Side-chain requirements of a minibinder against a Clp R domain-containing protein

The target is a Clp R domain-containing protein from Candidatus Andersenbacteria, possibly represented here by a single domain. Its site is largely helical, with methionines and aliphatic residues bordered by polar side chains and short loops.

Target sequence: MFSFWKKEKKTNKSESPKSSSSSTSLSWDQSAVKALAQAVSQAPVPSMMKQRVKQELSNAAEEAARKAGKTTVTAQHLMAGILSRLPENMRKKVEEAAKQGPKGLKKLQEELK

Starting binder sequence: PFEDLSPGGLRRIIVIIVVIIMGYLYRKVLKKLKKKLKKKGKKKLSKKEIEEELEEVANEVFDNFFKNN

A model of the two together, with the target as the first chain:
């Protein structure tokens, strides 16, 4: 776990796993666990980046659950967390594409190339 | 629209969105890496050196994207 991004000040994540022994760790329902695992697995990045992807998505989902006043992370929290972490212009594009379903998302993918 | 989605349908959309976003980010990482290696390397770089540059560039791109637009 070297190279904690350019922030450097937040380099000490000595407990990077989302284990239940964290101080205010949230539980994850099965749908959220499966969604996270599949998303990380299918992300088109090298394996060395997959730990970072997992961490970012986990953090986003837990933040969304906490903002909703929940103690259990759901797939809906994962979606909301991802969207909240996007730059505003991209978030808007993703939300619009998702409303149109798989076709809209495919269109967005082409646009971003 | 998360009220109307089944857990399986929502999972599929989440995965597609992540694939799109990470593919976009990784393409940016590769583009920047290629430029950096051209500027630095008129010489061959070892596998370790290339991996270190990749990590450095990936850190920059992810940091810019996730920290604040």
């Amino acid at each position: 776990m070297f190279s904690f991004w350019k922030k450097e000040k937040k380099t000490n994540k000595s407990e990077s796993p989302k284990s239940s022994s964290s101080s205010t760790s949230l539980s994850w329902d099965q749908s959220a666990v499966k969604a996270l695992a599949q998303a990380v697995s299918q992300a088109p990045v090298p394996s060395m980046m997959k730990q970072r992807v997992k961490q970012e998505l986990s953090n986003a989902a837990e933040e969304a659950a906490r903002k909703a006043g929940k103690t259990t992370v759901t797939a809906q929290h994962l979606m909301a967390g991802i969207l909240s972490r996007l730059p505003e212009n991209m978030r808007k594009k993703v939300e619009e594409a998702a409303k149109q379903g798989p076709k809209g998302l495919k269109k967005l993918q082409e646009e971003l190339k | 629209p998360f009220e109307d989605l089944s857990p399986g349908g929502l999972r599929r959309i989440i995965v597609i969105i992540v694939v799109i976003i990470m593919g976009y980010l990784y393409r940016k990482v590769l583009k920047k890496l290629k430029k950096k290696l051209k500027k630095k390397g008129k010489k061959k770089l070892s596998k370790k050196e290339i991996e270190e540059e990749l990590e450095e560039v990936a850190n920059e791109v992810f940091d810019n994207f996730f920290k604040n637009n």

The binder has 69 residues. Its first helix lies along target A39, M79, M90 and L105, while its second helix and tail meet target M48, M49, R52 and R85 to P87. All structures are computed models of the two proteins together, and all outcomes are predictions, not measurements. Each variant is built on and compared with the incumbent, the best design so far. Mutated positions always belong to the binder.

1. The first variant changes V to M at position 18, I to F at 20 and D to E at 63, and computed binding goes down. M18 adds target I82 to its contacts, F20 leaves target L105 for a broader patch including M90, V94 and L112, and E63 grazes target R52. Binder E55 and F62 lose target M48 and R52, respectively. The larger side chains may displace the second helix, but no single mutation can be blamed.

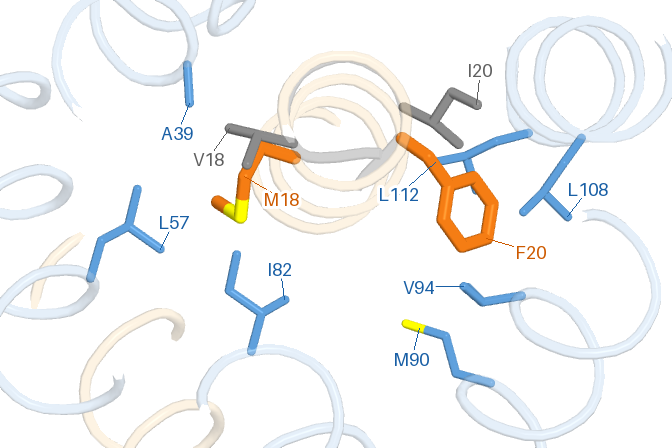
I20F and V18M are shown with target A39, L57, I82, M90, V94 and L112, with old side chains gray, new ones orange and target residues blue. Throughout, dashed lines are the polar contacts of just the one model drawn; the text follows the consensus of the predictions, so the two can differ.

2. Changing M to A at position 22, F to M at 62 and F to W at 65 is predicted to be harmless, though no gain. A22 gives up target V53 and only skims the A43 to V45 loop. M62 also loses V53 but keeps target M49 and R52, while W65 covers target L86, P87 and M90 as phenylalanine did. These positions seem to allow some variation in size, unless opposing effects cancel.

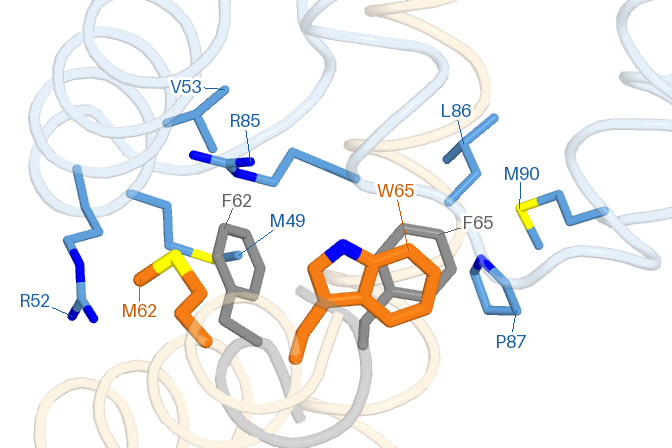
F65W and F62M appear with target M49, R52, V53, L86, P87 and M90.

3. With N to T at position 59, computed binding stays about level. The asparagine has no persistent partner in the starting design, and threonine only brushes target R52, so little is at stake in the exchange.

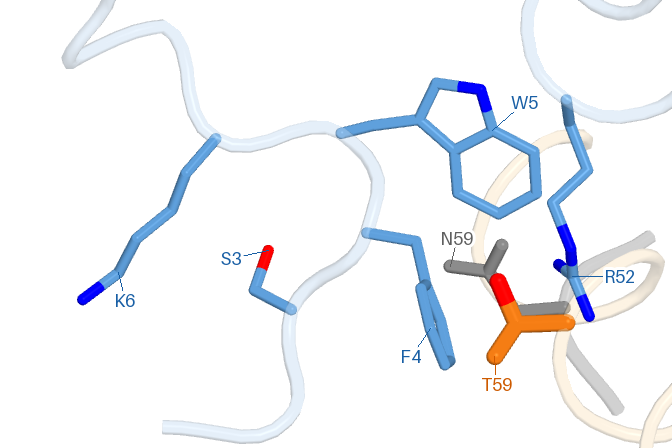
N59T is drawn with target S3, F4, W5, K6 and R52.

4. Mutating I to D at position 14, I to S at 17 and R to S at 27 is expected to reduce affinity greatly. Both isoleucines lie in a hydrophobic patch around target M79. D14 loses target A75 and L78, S17 loses target V94, and S27 drops a faint contact with target L112 and K113. Binder R11 also loses its hydrogen bond to target Q38. Placing a charge and a hydroxyl against nonpolar surface is the likely cost, although the mutations are not separated.

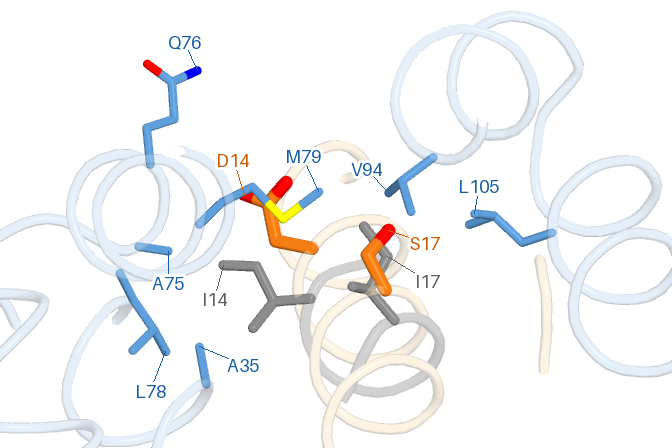
I14D and I17S are shown among target A75, L78, M79, V94 and L105.

5. I to Q at position 16 is expected to enhance affinity, and this variant becomes the incumbent. Isoleucine touches target L105. Glutamine preserves that contact, reaches target P102 and forms a hydrogen bond with its backbone. The position plausibly suits a side chain with a nonpolar stem and a polar tip.

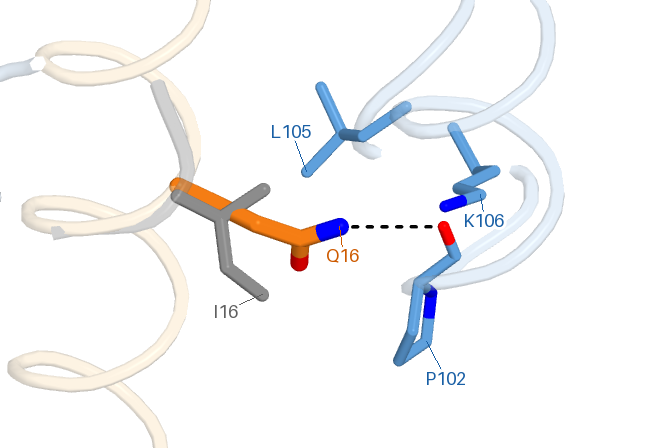
I16Q is shown beside target P102, L105 and K106.

6. The mutation M to W at position 22 leaves predicted affinity essentially unchanged. The indole keeps target V53 and trades target A43 for V45 and L57, while binder F62 loses V53. Since alanine was also accepted here, alongside other mutations, bulk at this position appears to earn little.

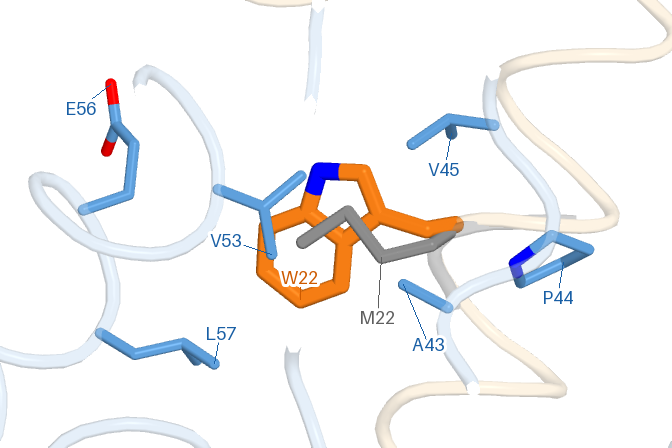
M22W is drawn with target A43, P44, V45, V53, E56 and L57.

7. Together, F to L at position 2, V to A at 19 and F to A at 65 are expected to hurt. L2 no longer rests on target M79 and A98. A19 loses target Q42 and barely reaches P44, and A65 abandons target L86 and P87. Binder I21 and Y24 also part from target M90. Lost nonpolar coverage is a reasonable explanation, with each mutation's share unknown.

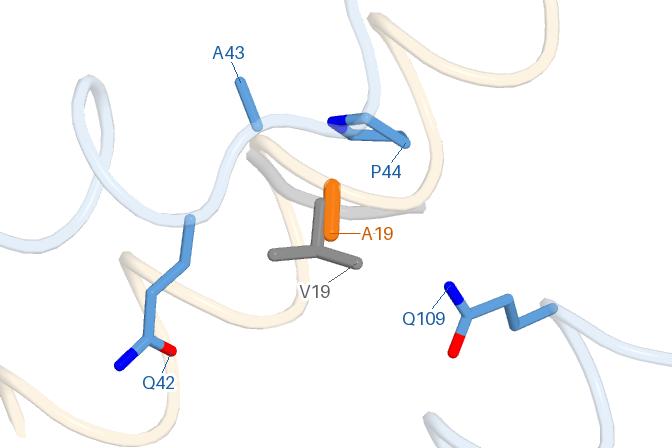
V19A appears with target Q42, A43, P44 and Q109.

8. Shortening I to V at position 20 makes no clear difference to computed binding. Valine retains target Q109 and touches L108 in place of L105. Exchanging one leucine neighbor for another apparently compensates for the missing carbon.

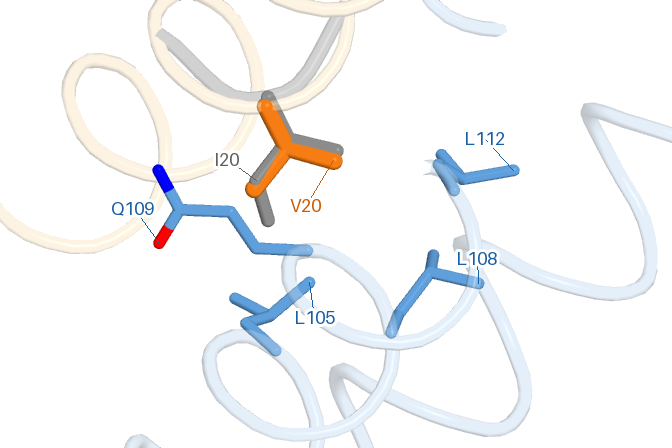
I20V is shown against target L105, L108, Q109 and L112.

9. The next variant combines I to M at position 13, V to K at 19 and F to M at 62, and computed binding goes up. M13 keeps target M79 and L105 and extends to A98. K19 lies along target Q42 and P44 as valine did, presumably using its aliphatic stem. M62 holds target R52 and V53 but releases M49, and binder K67 gains a backbone-to-backbone hydrogen bond with target R85. Flexible side chains may fit these surfaces better, though the credit belongs to the set. All three mutations join Q16 in the new incumbent.

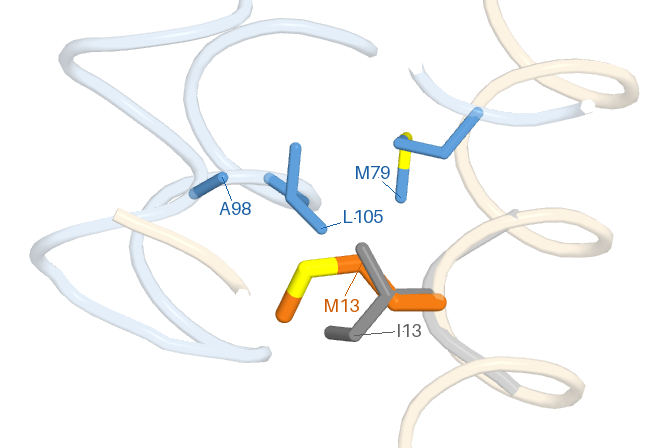
I13M is drawn with target M79, A98 and L105.

10. Changing V to T at position 15, K to V at 19 and K to P at 67 is predicted to be harmful. T15 adds a hydrogen bond to target Q38, and V19 keeps the same partners as lysine. P67, however, loses target R85 and L86, including the backbone hydrogen bond. Proline has no amide hydrogen and restricts the backbone, which makes it a plausible cause, but the reversal at position 19 may also contribute.

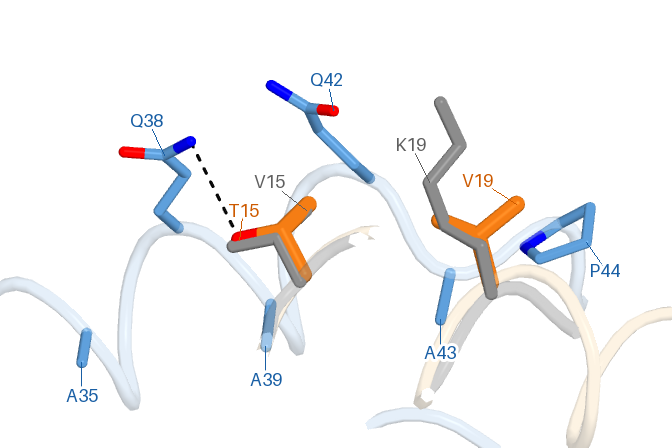
V15T and K19V are shown with target A35, Q38, A39, Q42, A43 and P44.

11. A variant with I to M at position 14, G to T at 23 and L to F at 54 is inferior by the score. M14 adds target I82, F54 adds target P46, and T23 lightly meets target P44 and Q109. Meanwhile binder R11, V15 and K19 lose target K34, Q42 and P44, respectively. The added bulk may shift the first helix away from its existing partners.

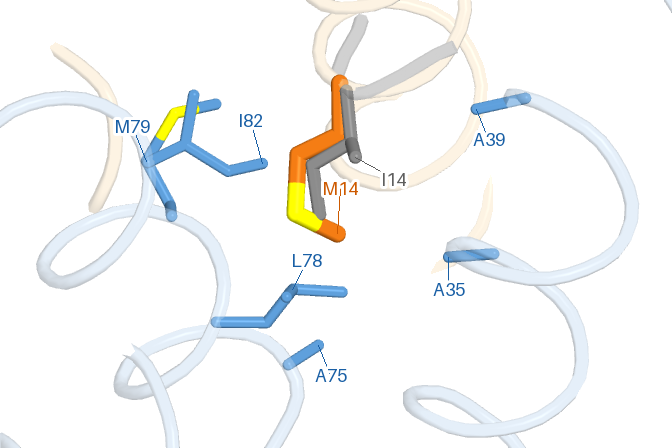
I14M appears among target A35, A39, A75, L78, M79 and I82.

12. F to T at position 2 is predicted to be harmless. The phenylalanine, in the binder's N-terminal loop, covers target M79, L83 and A98, whereas threonine makes no lasting contact. That patch therefore seems dispensable, which points toward position 19 or 65 as the source of the decline in variant 7.

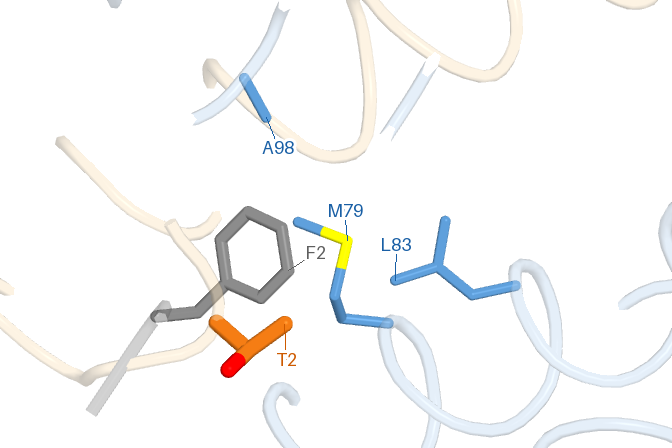
F2T is drawn near target M79, L83 and A98.

13. On its own, V to T at position 15 neither raises nor lowers computed binding appreciably. Threonine keeps valine's contacts with target Q38, A39 and Q42 and adds a hydrogen bond to Q38, which may only repay the cost of taking a hydroxyl out of water. The decline in variant 10 thus more probably stems from position 19 or 67.

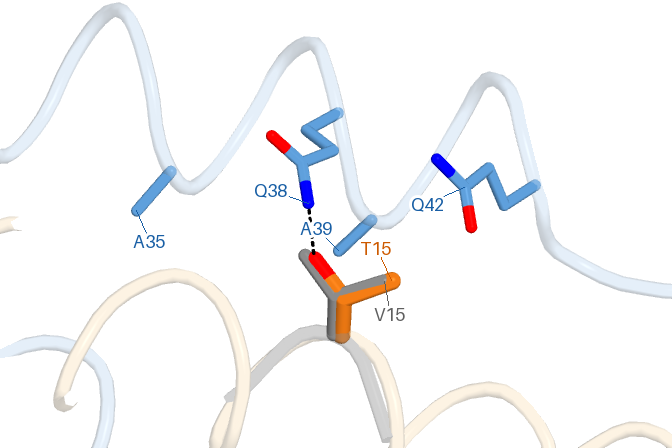
V15T is shown beside target A35, Q38, A39 and Q42.

14. Introduced alone, G to T at position 23 is expected to reduce affinity. Glycine lies just within reach of target P44, and threonine adds only glancing contacts with target V45, Q109 and K113. As in variant 11, binder V15 loses target Q42 and binder K19 loses P44. The repetition suggests that glycine lets the helix approach closely, whereas threonine's branched side chain props it away.

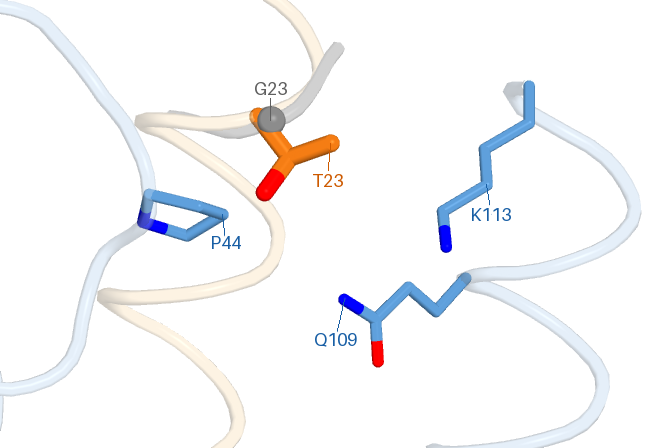
G23T is drawn with target P44, Q109 and K113.

15. With M to F at position 22, F to M at 65 and N to D at 69, computed binding falls. F22 keeps only target V53, M65 loses target L86, and D69 gives up faint contacts with target E56 and R85. Binder K67 also loses its backbone hydrogen bond to R85. Given the tolerance seen at position 22, a loosened C-terminal end is the likelier cause, though it is not isolated.

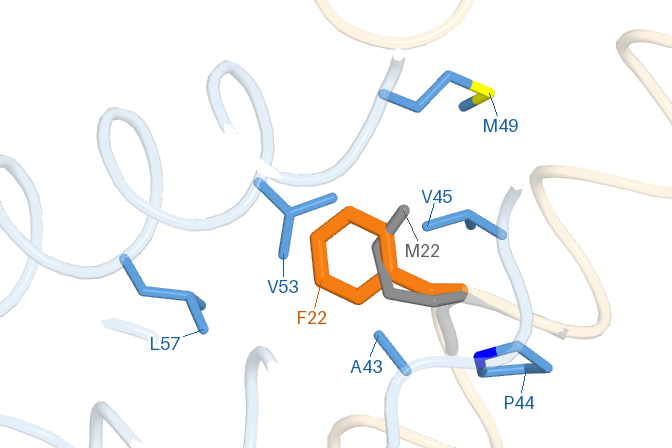
M22F appears with target A43, P44, V45, M49, V53 and L57.

16. Mutating Q to Y at position 16, R to Y at 27 and M to V at 62 is expected to hurt severely. Y16 spreads over target P102, L105 and K106, but Y27 loses target K113 and V62 loses target V53. Binder V15, K19 and I21 also lose target Q42, P44 and M90, respectively, although K19 gains a hydrogen bond to Q42. The first helix may again be displaced, but the contacts do not explain the size of the drop.

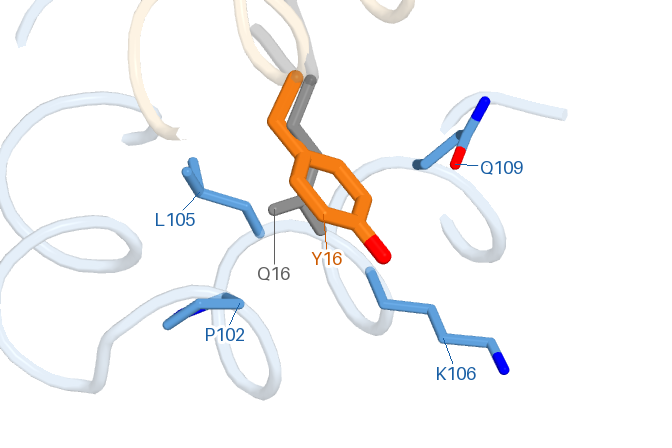
Q16Y is shown against target P102, L105, K106 and Q109.

17. I to V at position 20, now in the incumbent from variant 9, leaves computed binding much as it was. Valine again exchanges target L105 for L108 and keeps Q109. Agreement across two backgrounds suggests that either branched aliphatic residue serves here.

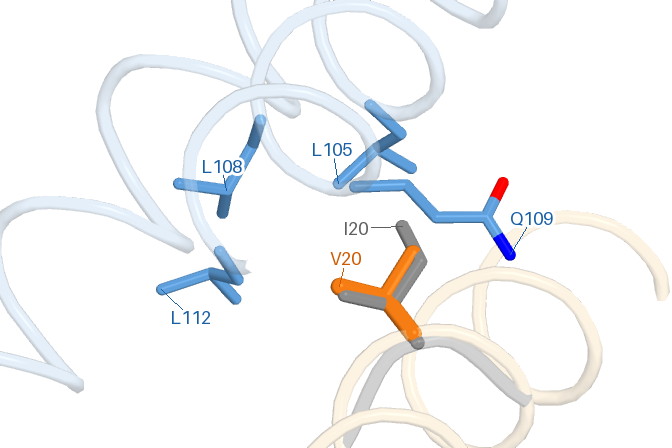
I20V is drawn with target L105, L108, Q109 and L112.

The best design overall is variant 9, with M13, Q16, K19 and M62. Its modeled interface is confident, and its predicted binding is far better than that of the start. Q16 still touches target L105, but its hydrogen bond to target P102 does not persist, so that bond is an uncertain explanation for its benefit.

Final binder sequence: PFEDLSPGGLRRMIVQIVKIIMGYLYRKVLKKLKKKLKKKGKKKLSKKEIEEELEEVANEVMDNFFKNN

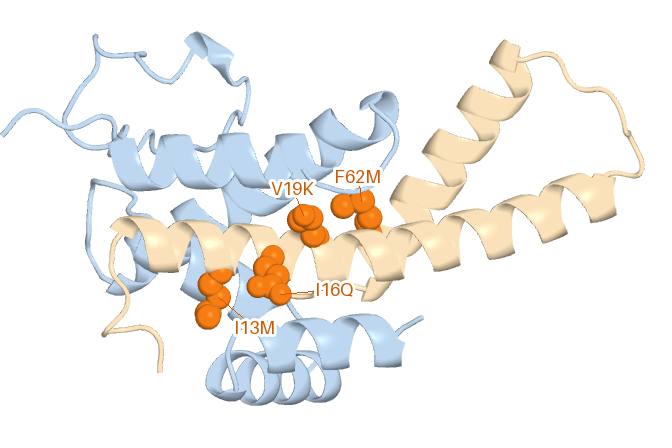
The final complex shows the target in pale blue and the binder in pale orange, with side chains that differ from the start as orange spheres.

For this target, the predictions favor a closely seated first helix with a hydrophobic face. Binder L10, M13, I14 and I17 surround target M79, V18 meets target A39 and L57, and I21 and Y24 cover target M90. At the margins they favor glutamine at position 16 and, as a set, methionines at 13 and 62 with lysine at 19. Binder R11 forms a hydrogen bond with target Q38, and N59 and D63 offer polar partners to target R52. Toward the C terminus, the better-scoring designs keep an aromatic residue at 65 over target L86 and P87, and K67 with its backbone bonded to target R85.

Positions 2, 15, 20, 22 and 59 accept the single mutations tried without predicted gain. The clearest mutation to avoid is threonine in place of G23. Polar residues at 14 and 17, proline at 67, nonaromatic residues at 65, and tyrosines at 16 and 27 with valine at 62 are also disfavored, though only on evidence from combined mutations. Additional contacts do not reliably improve computed binding, particularly when they come at the expense of the first helix's fit against target Q42 and P44.